User: The target is bacterial PurS, a subunit of phosphoribosylformylglycinamidine synthase: MKKWTVILEIFLKEGIFDPQGKTVKDALHNLGFKEVEEVRIGKVLKIDILGENKEEIISKVKKMSEIFLANPVTEDFVIRVEE

The starting nanobody is: EVQLVESGGGLVQAGGSLRLFCAASGFSVDNYVTAWLRQAPGKRREWVADIKSDGNINYADSVKDRFTISRDNAKNTVSLQMNSLKPEDTAIYFCARTEVVINGGKVIDAEDYDYWGQGTQVTVSS

Folding the sequences together gives this model.
């Protein structure tokens, strides 16, 4: 067993309305950054997990993402293993 | 232990068809992004098509509607069906895989592929 650090980025699918992103864009425009065309908000999870090898860990975190951590209707994700 | 082995290349006349296969070992093809890239003589490697872990597919504009990427999870293979071939499709074709898992339709730059096969030559004569 070895400790693995996995970075999971979760973000809205293209075309899904992001009210938080719109609010941030409007605020940036009011602050003078009018060149901002779009802001999209996502989540990053840093997951420390025990496992024997990298392929095992990838499969587990992918499963966690598919069944719980990400909404399959509205979100996409990227998984990377640090190191 | 990660290995990618391409096959199915050869000589074909313009307008013809060819099917390439990539046999993967040391990983499951449905976990990662797997792609076909090609390198013509004297040119940089060019991304051709990719298939994401969730089955999302992207094609380069130059091959759209002529090439079809597919994946067989049971055989752990990725294939590229190439139709209506042109002389400019002549290249060494490589199967490649990313280090990261990507779910979704994001296009991935050629330099972001981490594991490569040896390549298979495709020659299209006029």
């Amino acid at each position: 067993m070895k400790k693995w650090t996995v970075i999971l980025e979760i973000f809205l699918k293209e075309g899904i309305f992001d009210p938080q992103g719109k609010t941030v864009k409007d605020a940036l425009h009011n602050l003078g950054f009018k060149e901002v065309e779009e802001v999209r908000i996502g989540k990053v999870l840093k997951i420390d997990i025990l496992g024997e090898n990298k392929e095992e860990i990838i499969s587990k975190v992918k499963k966690m993402s598919e069944i719980f951590l990400a909404n399959p209707v509205t979100e996409d994700f990227v998984i990377r293993v640090e190191e | 232990e990660v290995q990618l082995v391409e096959s199915g290349g050869g000589l074909v006349q313009a307008g013809g068809s060819l099917r390439l296969f990539c046999a993967a070992s040391g990983f499951s093809v449905d976990n990662y992004v797997t792609a076909w890239l090609r390198q013509a003589p004297g040119k940089r490697r060019e991304w051709v098509a990719d298939i994401k872990s969730d089955g999302n597919i992207n094609y380069a504009d130059s091959v759209k509607d002529r090439f079809t990427i597919s994946r067989d999870n049971a055989k752990n293979t990725v294939s590229l069906q190439m139709n209506s071939l042109k002389p400019e499709d002549t290249a060494i074709y490589f199967c490649a895989r990313t280090e990261v898992v990507i779910n979704g339709g994001k296009v991935i730059d050629a330099e972001d592929y981490d594991y490569w096969g040896q390549g298979t030559q495709v020659t299209v004569s006029s």

Expert: All structures and binding effects here are inferred by computation, not measured.

User: What does the binder swap Asn103Tyr do?

Expert: Asn103, in CDR3, rests against target Phe77, and their backbones share a hydrogen bond. Predicted binding is about the same. Tyrosine keeps those contacts and reaches target Glu66 without evident benefit, so the starting nanobody remains the working design.

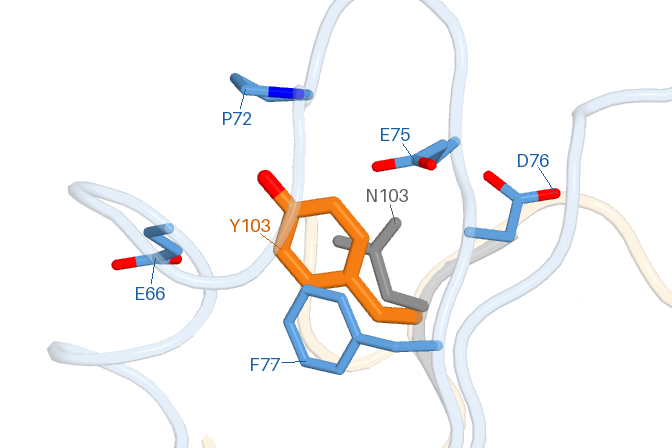
Asn103Tyr near target Glu66 and Phe77, with the old side chain gray, the new one orange and target residues blue. In every panel, a dashed line is a polar contact in that particular model; the text goes by what most predictions agree on, which may be fewer bonds.

User: What about Phe27Leu?

Expert: Phe27, in CDR1, only grazes target Glu55. The swap makes no real difference to predicted binding and is dropped. Leucine grazes the same residue, suggesting this contact needs no ring.

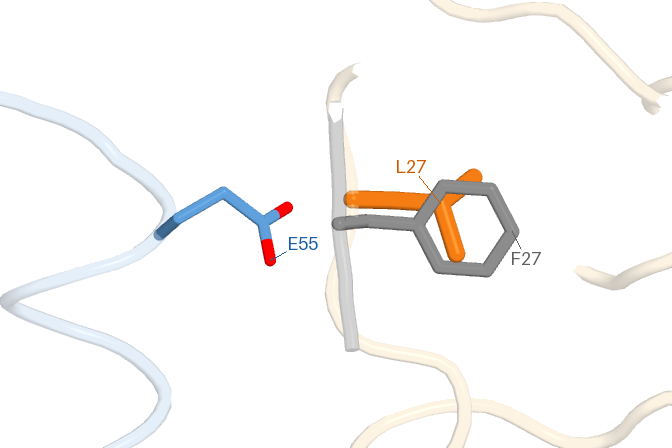
Phe27Leu beside target Glu55.

User: And Gly26His, next door?

Expert: Gly26 has no lasting target contact. Predicted binding holds level, so glycine stays. Histidine brushes target Glu55, probably too lightly to matter.

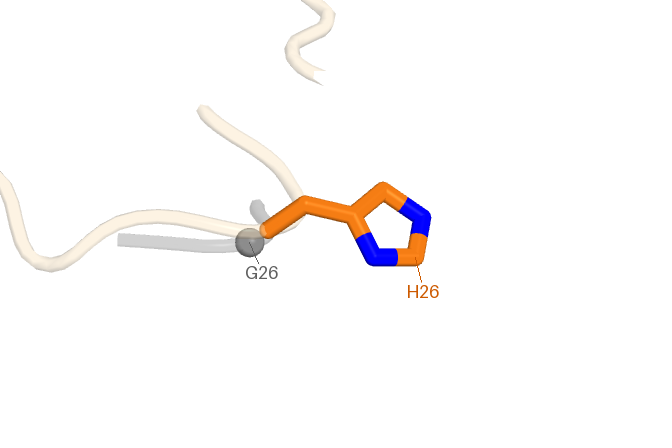
Gly26His, with no target residue close enough to draw.

User: How does Val33Pro/Asn103Pro/Ala110Val fare?

Expert: Asn103 pairs with target Phe77, while Val33 in CDR1 and Ala110 in CDR3 make no regular contact. The variant is predicted to bind more weakly and is discarded. It cannot be placed reliably on PurS. Proline lacks a backbone NH and could disrupt the pairing at binder position 103, but any of the swaps may contribute.

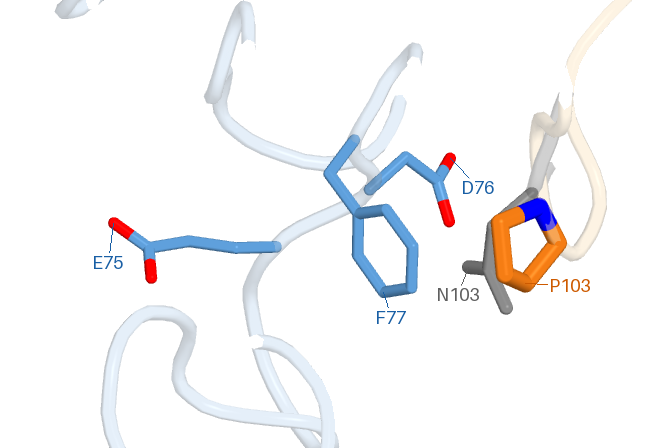
Asn103Pro near target Glu75, Asp76 and Phe77.

User: What happens with Arg97Glu/Glu99Val/Asn103Tyr?

Expert: Within CDR3, Arg97 has no stable target partner, Glu99 forms a salt bridge with target Lys54, and Asn103 meets target Phe77. Weaker binding is predicted, so the set is dropped. Its pose is uncertain. Valine cannot form the salt bridge, a plausible cause, though the charge reversal at binder position 97 could also matter.

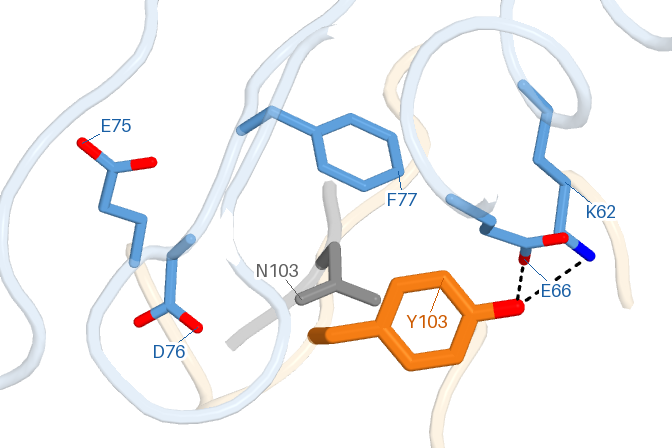
Asn103Tyr near target Lys62, Glu66 and Phe77.

User: What does Tyr32Asn do?

Expert: Tyr32, in CDR1, hydrogen-bonds to target Glu55 and lies against both it and Ile58 on a target helix. The nanobody is predicted to bind more weakly, so tyrosine stays. No dependable pose emerges; the smaller, polar asparagine probably cannot cover the helix as the ring does.

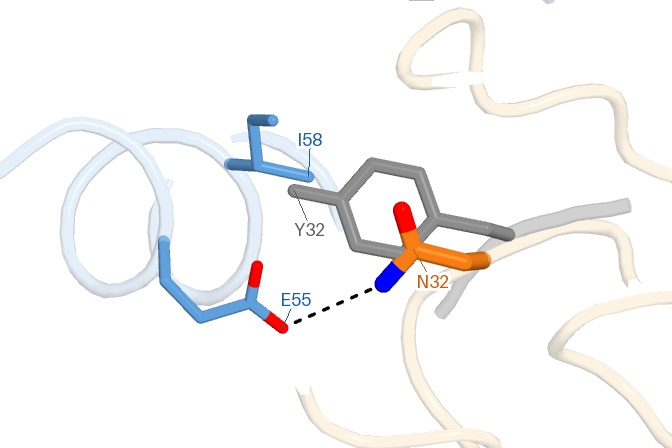
Tyr32Asn beside target Glu55 and Ile58.

User: And Glu99Asp?

Expert: Glu99 makes the salt bridge to target Lys54. This variant is predicted to bind more tightly and becomes the working design. Aspartate keeps the bridge, while binder Tyr32 loses its packing against target Ile58. The shorter acid may give up less flexibility when holding the lysine.

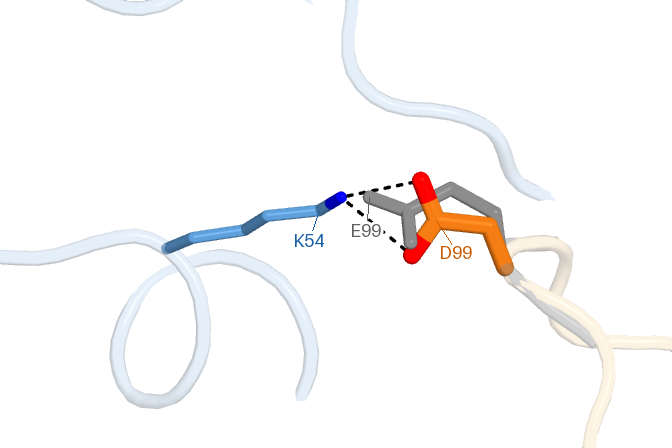
Glu99Asp beside target Lys54.

User: What comes of Thr34Val/Asn103Tyr/Gly105Pro?

Expert: Thr34, in CDR1, has no regular contact; in CDR3, Asn103 pairs with target Phe77 and Gly105 skims target Asp76. Tighter binding is predicted, and all three swaps carry forward. Tyr103 keeps the pairing, lies against target Lys62 and Glu66, and hydrogen-bonds to the latter. Binder Asn31 gains a hydrogen bond to target Lys62, while Val34 and Pro105 add no contacts. Since Asn103Tyr alone is neutral in the starting design, the other changes may help position the ring, but no swap can take sole credit.

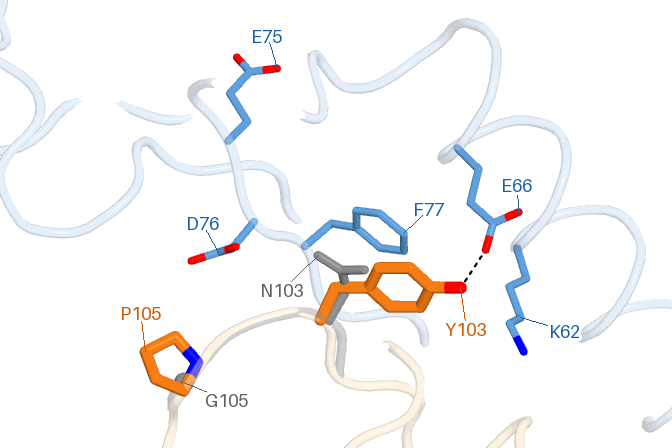
Asn103Tyr/Gly105Pro near target Lys62, Glu66, Asp76 and Phe77.

User: How about Lys106Gln?

Expert: Lys106, in CDR3, does not consistently reach PurS. Predicted binding is essentially unchanged, so the working design stands. Glutamine settles against target Val78. Binder Tyr32 regains target Ile58 as binder Asn31 and Val101 lose it, so gains and losses may cancel.

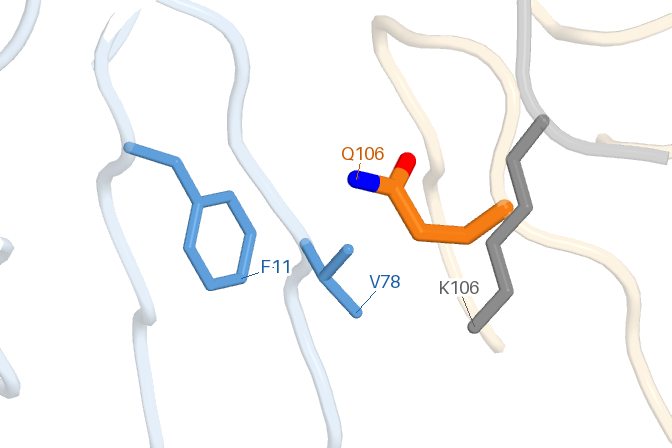
Lys106Gln near target Phe11 and Val78.

User: What about the trial with Gly26Tyr/Phe27His/Lys106Gln?

Expert: Gly26 and Phe27 now both graze target Glu55, and Lys106 has no regular partner. The combination is predicted to bind more tightly and is adopted. Tyr26 still grazes that glutamate, His27 loses touch with it, and Gln106 brushes target Phe11 and Val78. Packing around target Ile58 shifts as in the previous trial. Because Lys106Gln alone is neutral, the CDR1 swaps likely contribute, though these faint contacts do not explain how.

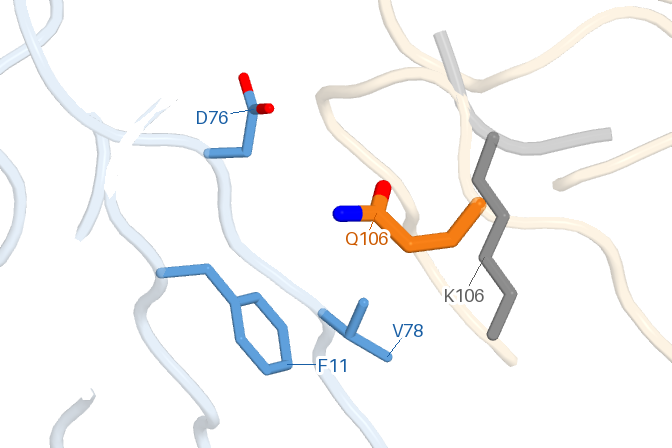
Lys106Gln near target Phe11, Asp76 and Val78.

User: And His27Phe/Pro105Gly/Gln106Lys?

Expert: His27 has no lasting contact, Pro105 skims target Asp76, and Gln106 brushes target Phe11 and Val78. Restoring the original residues is predicted to make the nanobody bind far more weakly, so the working design stays. Phe27 grazes target Glu55, Gly105 still skims target Asp76, and Lys106 loses contact. Binder Asn31 trades its hydrogen bond to target Ser59 for one to target Glu55 and, with binder Val101, regains target Ile58. Glycine may loosen CDR3, but this trial does not isolate it.

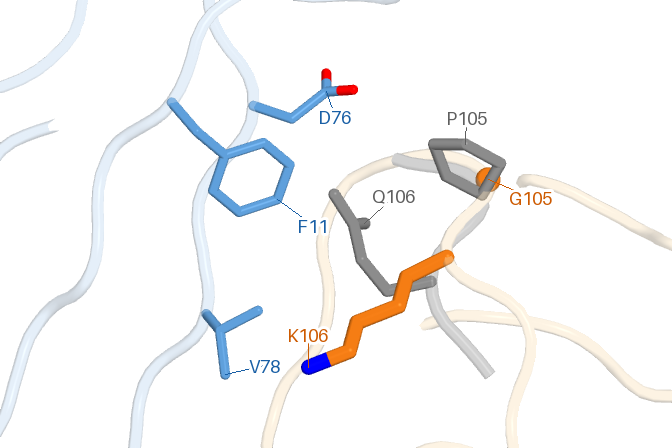
Pro105Gly/Gln106Lys near target Phe11, Asp76 and Val78.

User: What does Val100Ile do?

Expert: Val100, in CDR3, leans on target Arg80. With isoleucine the design is predicted to bind more tightly, and the swap is kept. Ile100 lightly touches target Val78, Ile79 and Arg80. Binder Gln106 now sits against target Phe11, while binder Asn31 loses its hydrogen bond to target Ser59. The larger side chain may adjust how the loop lies along the strand.

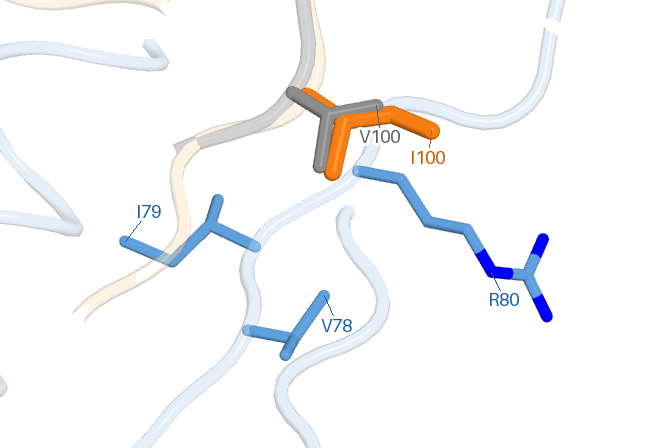
Val100Ile beside target Val78, Ile79 and Arg80.

User: How does Thr98Ser fare?

Expert: Thr98, also in CDR3, makes no persistent target contact. The prediction is tighter binding, so serine joins the working design. It makes none either, and the contacts leave the gain unexplained.

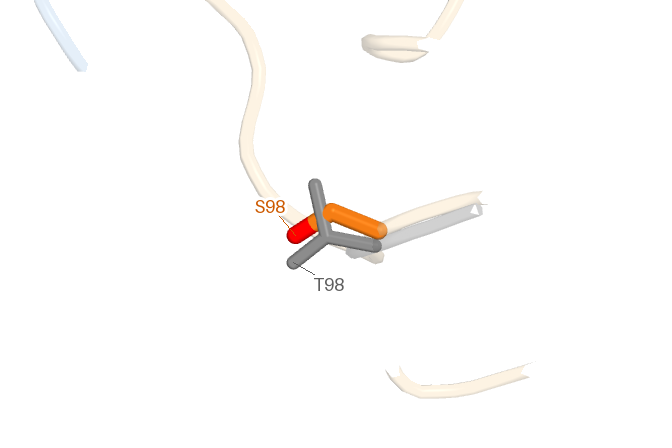
Thr98Ser, with no target residue near enough to show.

User: What about Asp99Phe?

Expert: Asp99 lies against target Lys54 and forms a salt bridge with it. The variant is predicted to bind much more weakly and is set aside. No trustworthy pose results, probably because a bulky, uncharged ring replaces the lysine's charge partner.

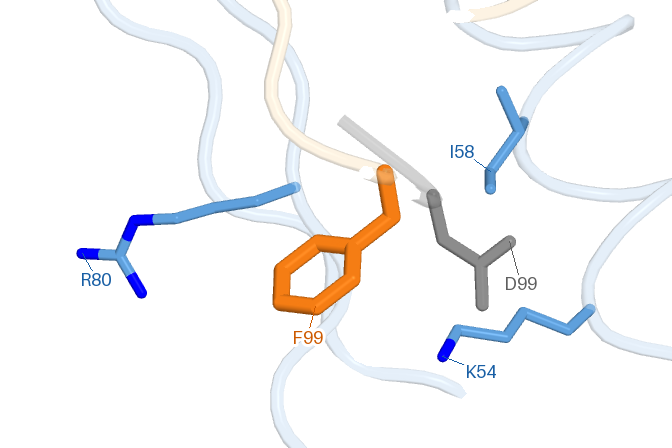
Asp99Phe laid onto the earlier design's pose, near target Lys54, Ile58 and Arg80.

User: And Asp99Lys?

Expert: This replaces the same partner of target Lys54. Far weaker binding is predicted, so aspartate stays. Lys99 finds no stable contact, binder Tyr32 touches and hydrogen-bonds to target Glu55, and binder Asp54 comes near the like-charged target Asp76. Losing the bridge is the likely cause, consistent with the valine and phenylalanine variants, and repulsion may add to it.

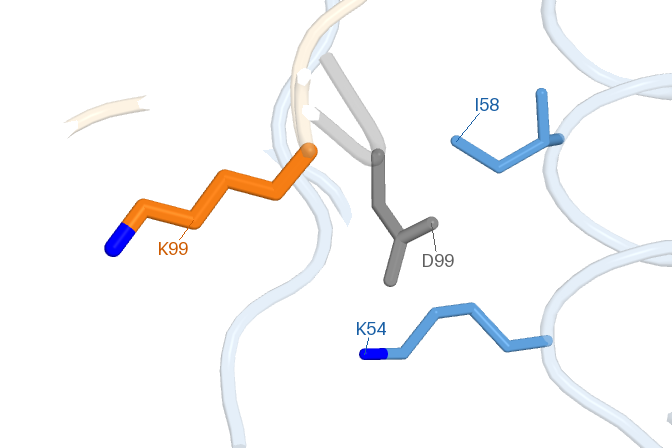
Asp99Lys near target Lys54 and Ile58.

User: What happens with Ile102Phe?

Expert: Ile102, in CDR3, nestles against target Val78. The design is predicted to bind far more weakly, and the swap is rejected. Its placement is too uncertain to assign contacts. Both side chains are hydrophobic, so the ring's size or shape is the likely problem.

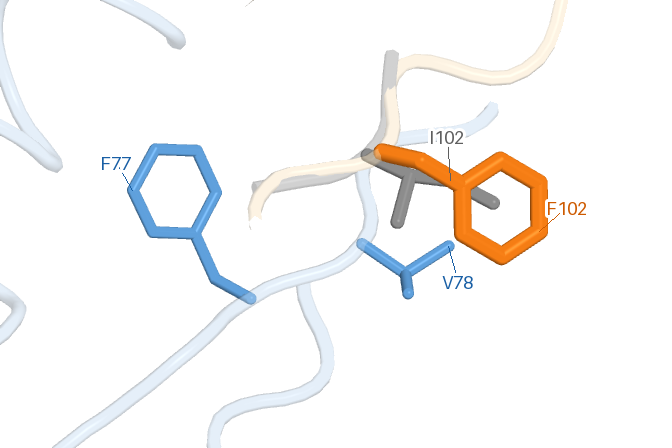
Ile102Phe beside target Phe77 and Val78.

User: Which design is best overall, and what does this target want?

Expert: The working design after Thr98Ser is predicted to bind far more tightly than the start, with a confidently modelled interface. It carries Gly26Tyr/Phe27His/Thr34Val/Thr98Ser/Glu99Asp/Val100Ile/Asn103Tyr/Gly105Pro/Lys106Gln.

Its sequence is: EVQLVESGGGLVQAGGSLRLFCAASYHSVDNYVVAWLRQAPGKRREWVADIKSDGNINYADSVKDRFTISRDNAKNTVSLQMNSLKPEDTAIYFCARSDIVIYGPQVIDAEDYDYWGQGTQVTVSS

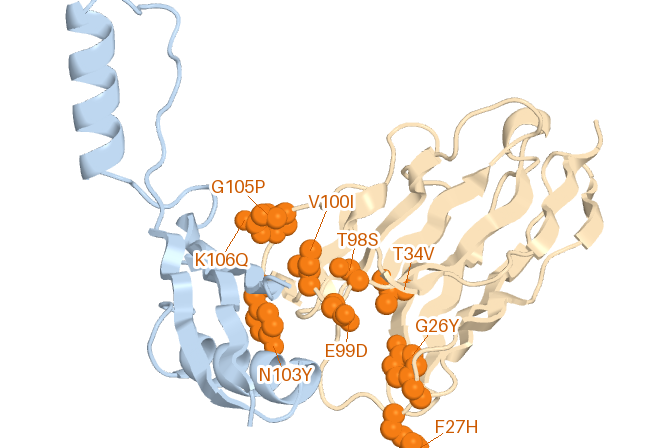
The final complex, with the target pale blue, the binder pale orange and side chains that differ from the start as orange spheres.

The predictions favor a CDR3 that runs along a PurS strand, with binder Val101 and Tyr103 pairing backbone to backbone with target Ile79 and Phe77. Around that pairing, they favor branched aliphatic side chains: binder Ile100 against target Arg80, and binder Ile102 against target Val78. Target Lys54 calls for an acid at binder position 99, preferably aspartate.

On the helical side, binder Tyr32 covers target Ile58, binder Asp30 bonds to target Ser59 and Lys62, and binder Tyr103 hydrogen-bonds to target Glu66. Binder Tyr103, Pro105 and Gln106, which meets target Phe11 and Val78, have support only in combination with other swaps.

In the binder, the predictions argue against removing or reversing the charge at 99, putting phenylalanine at 102, shrinking Tyr32 to asparagine and, less certainly, placing proline at 103.